# A minibinder for the NTF2-related export protein

A tryptophan near the C-terminus of the tetrapod NTF2-related export protein offered a broad aromatic surface at one end of a binding site built mostly from β-strands. An 82-residue minibinder was modelled against this site. Every structure and outcome here was computed, and none was measured.

Target sequence: MAMAVDFKTYADQACKAAEEFVNIYYETMDKRRRALIRLYLDKATLVWNGNVVTGRDDLNNFFEMLPSSEFQVNMLDCQPVHEQATPSQNTVLVVTSGTVKFDGNRQHYFNQNFLLTAQATPTSTVWKIASDCFRFQDWDNN

Starting binder sequence: RREFRRRFFFDLFRDLLEFLYRHFPPELLSLFQFPFRQLDGDNSKYDVRFDVDDDGDVDVYVYDVNSGELFDFFFIRRDFVQ

The binder's first helix ran from the target's Trp139, past Asn111 and Arg135, to a hydrophobic patch around Leu93 and Leu115. Its first strand lay beside target residues Asn74 to Gln79. Each mutant was made from the incumbent, the best design so far, and compared with it. All substitutions were in the binder.

## L12G and F36I

Leu12, in the first helix, touched the target's Asn111, while Phe36, in the first strand, rested against its Met75. The mutant was much less likely to bind, by the model, and was discarded. It could not be placed reliably on the target. Glycine removes a side chain and tends to destabilize helices, and isoleucine lacks a ring, so either could have been responsible.

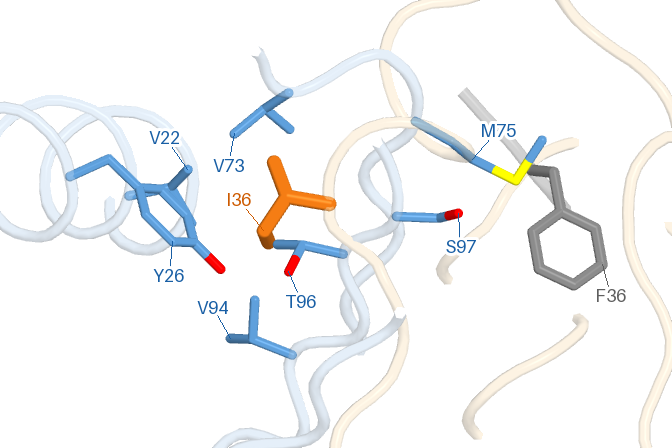
F36I, overlaid on the starting pose near target Val73, Met75 and Ser97, with the old side chain gray, the new one orange and target residues blue. Here and below, any dashes link polar atoms that lie close in one sampled model; the text goes by what most predictions agree on, which may be fewer bonds.

## L16V

Leu16, in the first helix, contacted the target's Leu93 and Val95. Predicted binding was about the same with valine, and the incumbent stayed. The shorter side chain reached only Val95, suggesting that its contact with Leu93 was dispensable.

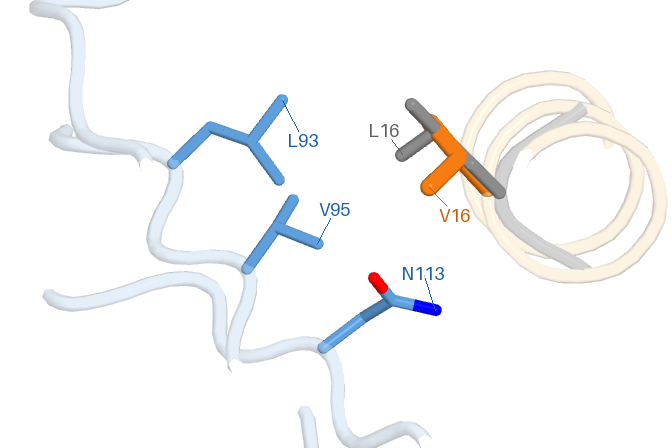
L16V beside target Leu93, Val95 and Asn113.

## D15Q

Helical Asp15 hydrogen-bonded to the target's Asn111 and formed a salt bridge with its Arg135. The substitution was predicted to strengthen binding, and this mutant became the incumbent. Gln15 gave up the salt bridge but still touched Arg135, and it hydrogen-bonded to the target backbone at Asn111 and Cys133. Its longer, neutral amide, which can both donate and accept hydrogen bonds, probably suited these backbone groups better.

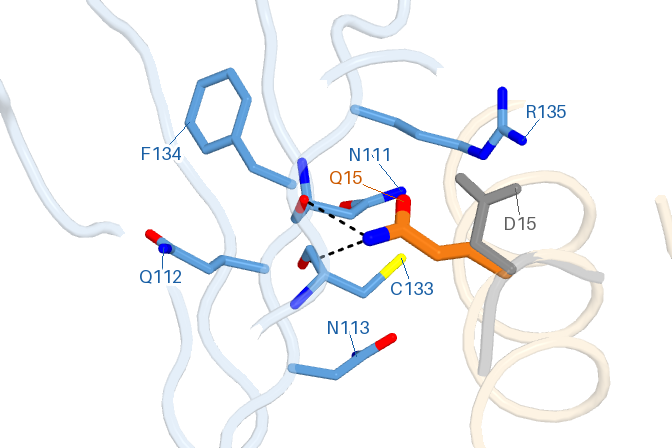
D15Q among target Asn111, Cys133 and Arg135.

## D40N

Asp40, in the loop after the first strand, only grazed the target's Asn74. The model found the mutant about as likely to bind, so it was not kept. Asn40 made fuller contact with Asn74, to no evident benefit.

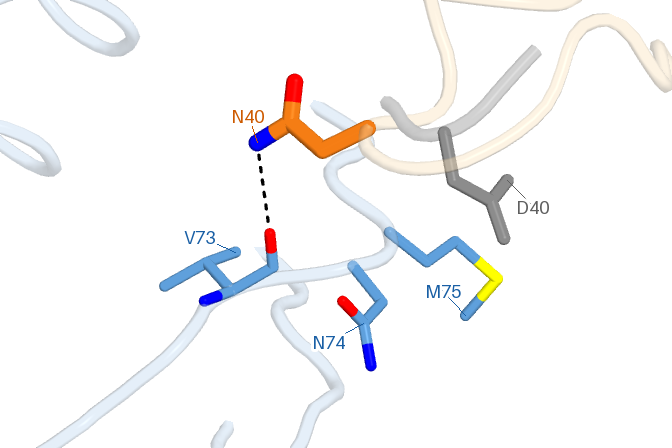
D40N near target Val73, Asn74 and Met75.

## Q33E

Gln33, just before the first strand, hydrogen-bonded through its backbone to the target's Gln79. Glutamate left predicted binding essentially unchanged and was not adopted. The bond persisted, as is reasonable for an interaction that does not use the side chain.

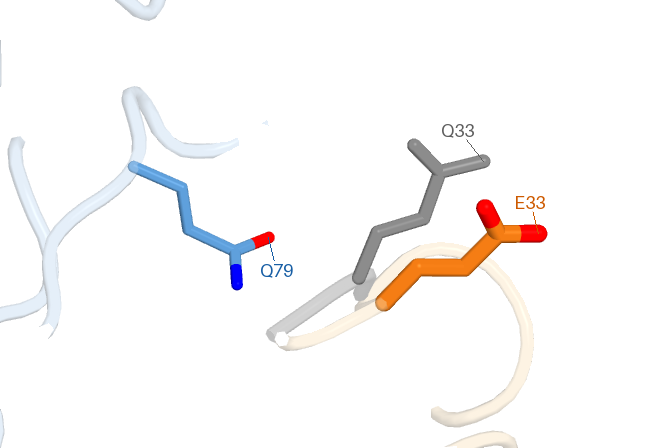
Q33E next to target Gln79.

## L39F

Loop residue Leu39 lay along the target from Val73 to Leu76 and shared a backbone hydrogen bond with Asn74. Predicted binding hardly moved, and leucine was retained. Phe39 preserved these interactions, so the surface apparently accommodated either hydrophobic shape.

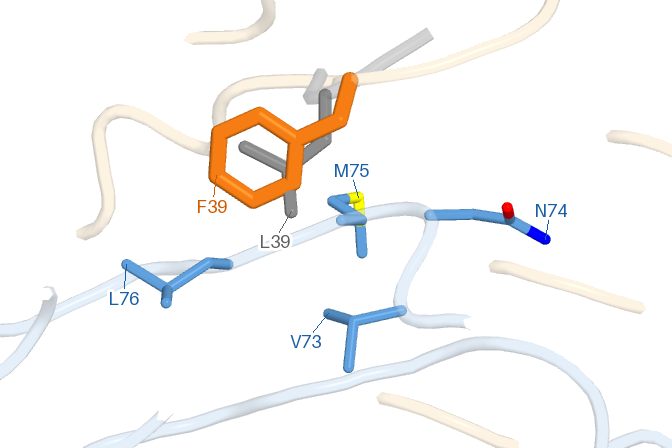
L39F along target Val73, Asn74, Met75 and Leu76.

## Q15F and F32L

Gln15 bonded to the target backbone at Asn111 and Cys133, and loop residue Phe32 covered the target's Gln79, Val81 and Leu93. Together, the substitutions were predicted to diminish binding and were dropped. Phe15 touched more of the target but lost the hydrogen bonds, while Leu32 reached only Gln79. The salt bridge from binder Arg37 to target Glu19 also disappeared. Lost polar bonds or lost hydrophobic cover could each explain the decline.

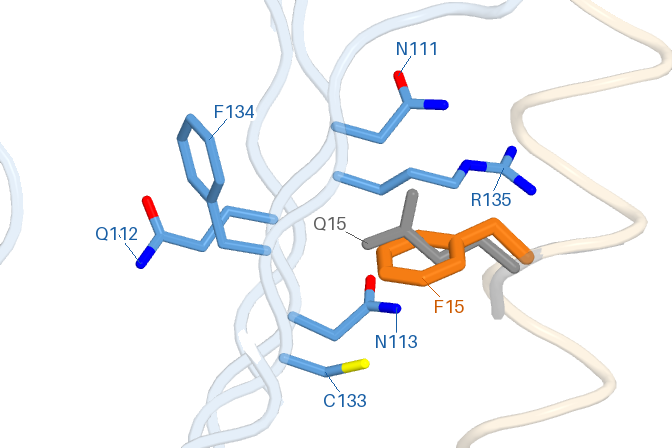
Q15F facing target Asn111, Asn113, Cys133 and Arg135.

## H23N

His23, at the end of the first helix, leaned on the target's Leu115 and hydrogen-bonded to its Ser131. With asparagine, the predicted outcome was much the same, and the incumbent stood. Asn23 kept both interactions, its amide apparently standing in for the polar ring.

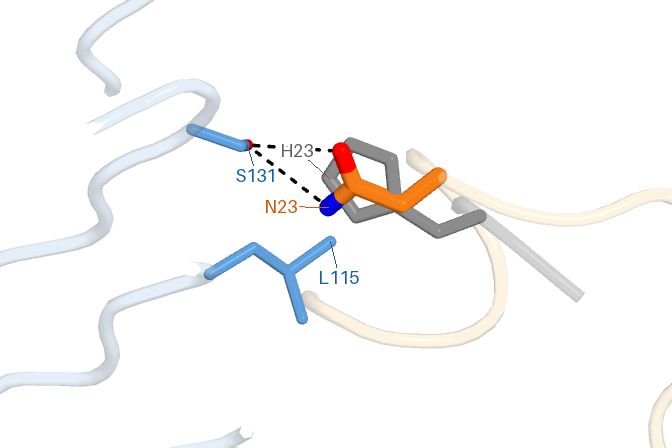
H23N beside target Leu115 and Ser131.

## H23L

The same His23, with its bond to target Ser131 and contact with Leu115, was next replaced by leucine. This mutant was neither more nor less likely to bind, by the model, and was set aside. Leu23 touched both residues without a hydrogen bond, which suggested that the bond was optional.

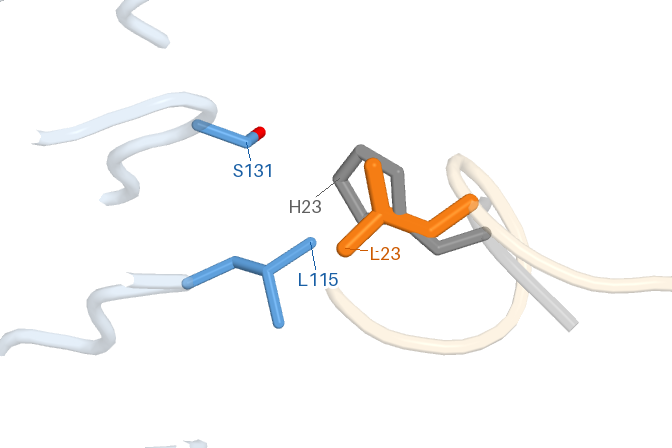
H23L beside target Leu115 and Ser131.

## F34L

In the incumbent, strand residue Phe34 contacted the target's Asp77 and Leu93. Leucine made no clear difference to predicted binding and was not carried forward. Leu34 kept only Asp77, but binder Leu16 now reached Leu93 and may have compensated.

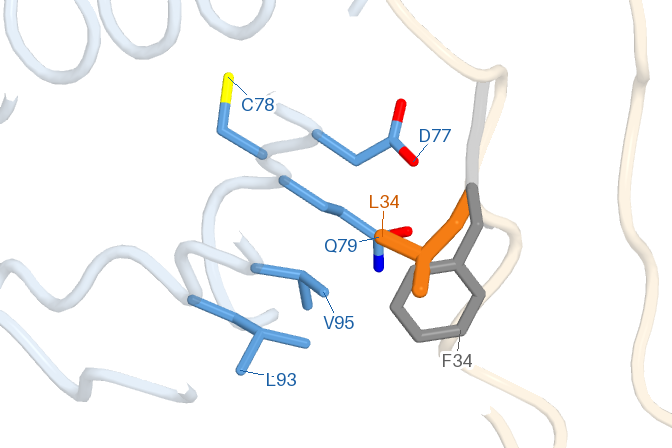
F34L near target Asp77, Gln79 and Leu93.

## P35H

Pro35 sat in the first strand, in marginal contact with the target's Asp77. The substitution was predicted to boost binding greatly, making this mutant the incumbent. His35 formed a backbone hydrogen bond to Asp77. Elsewhere, binder Gln15 gained a hydrogen bond to target Asn113, and binder Tyr46 reached target Met75. Proline lacks a backbone NH and fits poorly into regular strands, so its removal probably helped, although histidine itself may also have contributed.

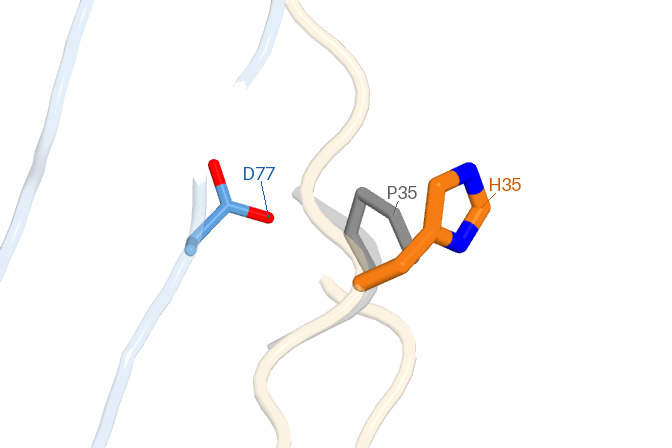
P35H opposite target Asp77.

## D40N with His35 in place

Loop residue Asp40 now rested against the target's Asn74, and asparagine was tried again. Binding was predicted to weaken sharply, so Asp40 stayed. The model found no dependable placement for the mutant. The contacts did not explain why a previously neutral substitution fared so differently, but the contrast warned against assuming that results transfer between backgrounds.

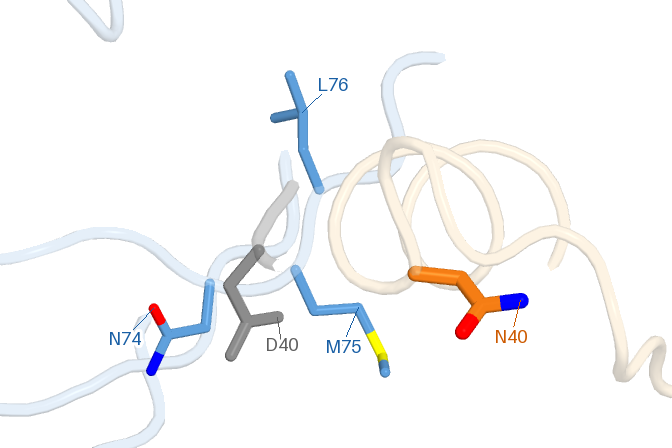
D40N, overlaid on the incumbent's pose near target Asn74, Met75 and Leu76.

## L28F

Leu28, in the second helix, touched the target's Ala85. Predicted binding stayed level, and the substitution was not kept. Phe28 also touched only Ala85, so the extra bulk seemed to find no new partner.

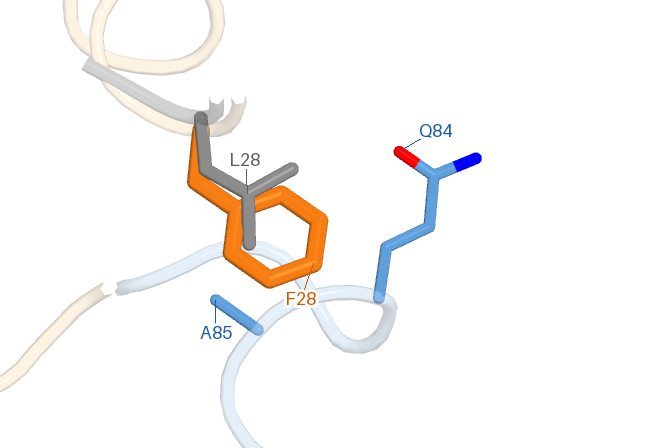
L28F by target Gln84 and Ala85.

## F8P and D40S

Helical Phe8 contacted the target's Met75, Ser97 and Gln137, with a backbone hydrogen bond to the last, while Asp40 touched its Asn74. By the model, this mutant was far less likely to bind, and it was rejected. Pro8 merely brushed Gln137, and Ser40 scarcely reached Asn74. Binder Phe4 and Arg7 both lost the target's Trp139. Proline plausibly disrupted the helix, but position 40 had also shown sensitivity, so the cause remained shared or uncertain.

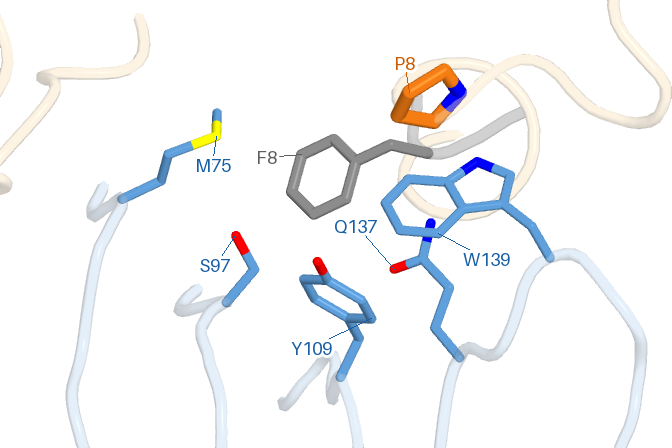
F8P among target Met75, Ser97, Gln137 and Trp139.

## D11F and Q38G

Asp11, in the first helix, touched the target's Gln137 and sat near its similarly charged Asp138. Strand residue Gln38 lay against the target's Met75. The pair was predicted to strengthen binding, and both substitutions entered the incumbent. Phe11 contacted Gln137 and Trp139, whereas Gly38 made only glancing contact with Asn74 and Met75. Exchanging charge repulsion for aromatic packing was a plausible explanation, though neither substitution was tested alone.

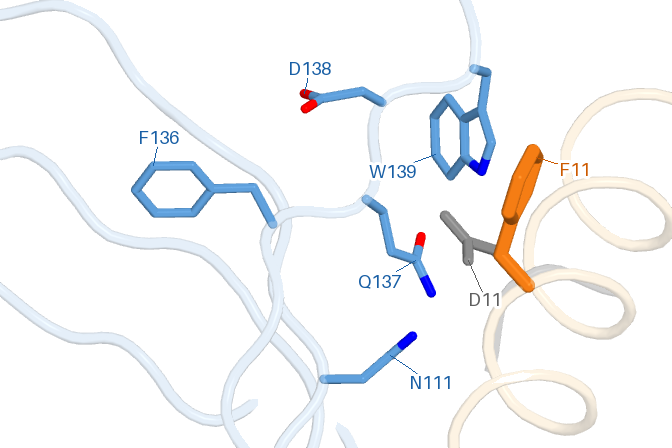
D11F near target Gln137, Asp138 and Trp139.

## L12M and L16I

In the first helix, Leu12 touched the target's Asn111 and Leu16 its Val95. The mutant was predicted to bind about as well, and both leucines remained. Met12 extended to target Met75 and Ile16 kept Val95, while binder Gln15 lost its bond to target Asn113. Both positions seemed tolerant of similar hydrophobic side chains.

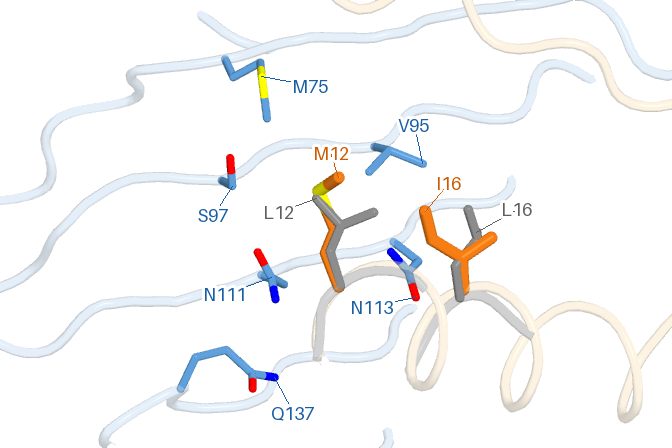
L12M and L16I facing target Met75, Val95 and Asn111.

## F36V

Strand residue Phe36 now spanned the target's Met75, Asp77 and Val95. Valine was predicted to weaken binding and was discarded. Val36 retained only a faint contact with Met75, and binder Leu16 lost Val95 too. Although valine suits strands, it was probably too small to fill this space.

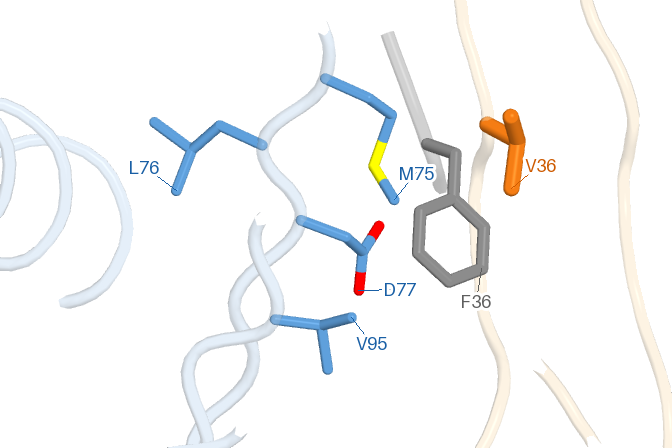
F36V across from target Met75, Asp77 and Val95.

## R37W

Arg37, in the same strand, formed a salt bridge with the target's Glu19 and a backbone hydrogen bond with its Leu76. The model rated the mutant less likely to bind, so arginine stayed. Trp37 kept the backbone bond and settled against Leu76, but this apparently could not make up for the lost charge pairing.

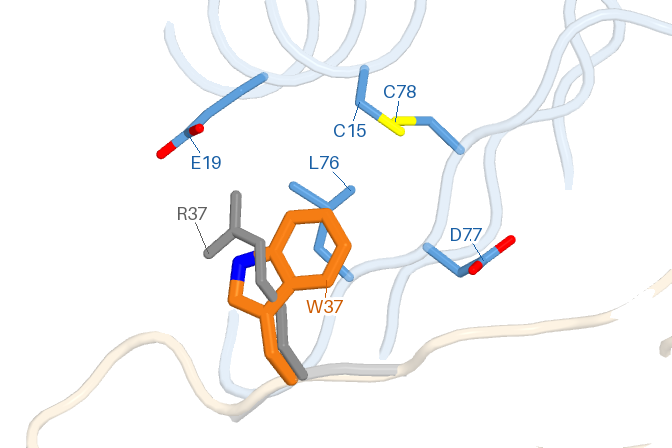
R37W near target Glu19 and Leu76.

## H35R

Strand residue His35 hydrogen-bonded through its backbone to the target's Asp77. Arginine was predicted to diminish binding, and histidine was retained. Arg35 kept that bond and formed no salt bridge with Asp77. The contacts left the decline unexplained, but it suggested that this position needed more than the absence of proline.

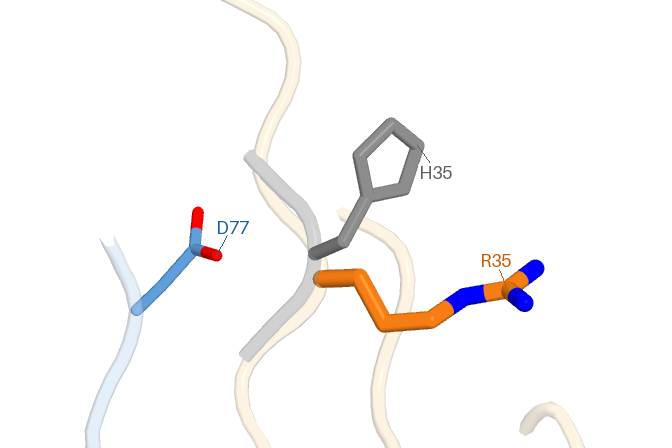
H35R opposite target Asp77.

## The final design

The best design carried D15Q, P35H, D11F and Q38G. By the model, it was far more likely to bind than the start, and its interface was predicted with confidence.

Final binder sequence: RREFRRRFFFFLFRQLLEFLYRHFPPELLSLFQFHFRGLDGDNSKYDVRFDVDDDGDVDVYVYDVNSGELFDFFFIRRDFVQ

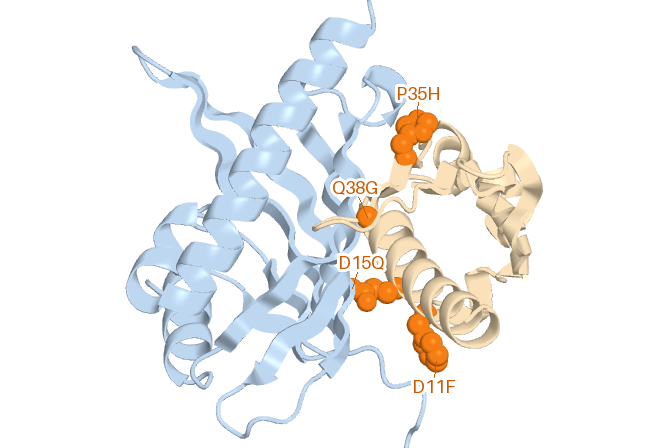
The final complex, with the target pale blue, the binder pale orange and side chains that differ from the start as orange spheres.

## What this target wants from a binder

Along the helix, the predictions favored glutamine at binder position 15, bonding to the target backbone at Asn111 and Cys133. The best design also surrounded target Trp139 with Phe4, Phe8 and Phe11, though their individual contributions were not isolated. Binder Phe19, Phe24 and Phe32 covered the target's hydrophobic patch around Val81, Leu93 and Leu115, and the first two were never varied.

Along the strand, the predictions favored backbone hydrogen bonds to target Asn74, Leu76 and Asp77, with histidine at binder position 35, a large hydrophobic side chain at 36 and a positive charge at 37 facing target Glu19. Binder positions 16, 23, 28, 33, 34 and 39 tolerated the alternatives tried.

The predictions argued against proline or arginine at 35, shrinking Phe36, removing the charge of Arg37, and replacing Asp40 with asparagine once His35 was present. On the weaker evidence of paired substitutions, they also discouraged glycine or proline within the first helix and a negative charge near the target's Asp138.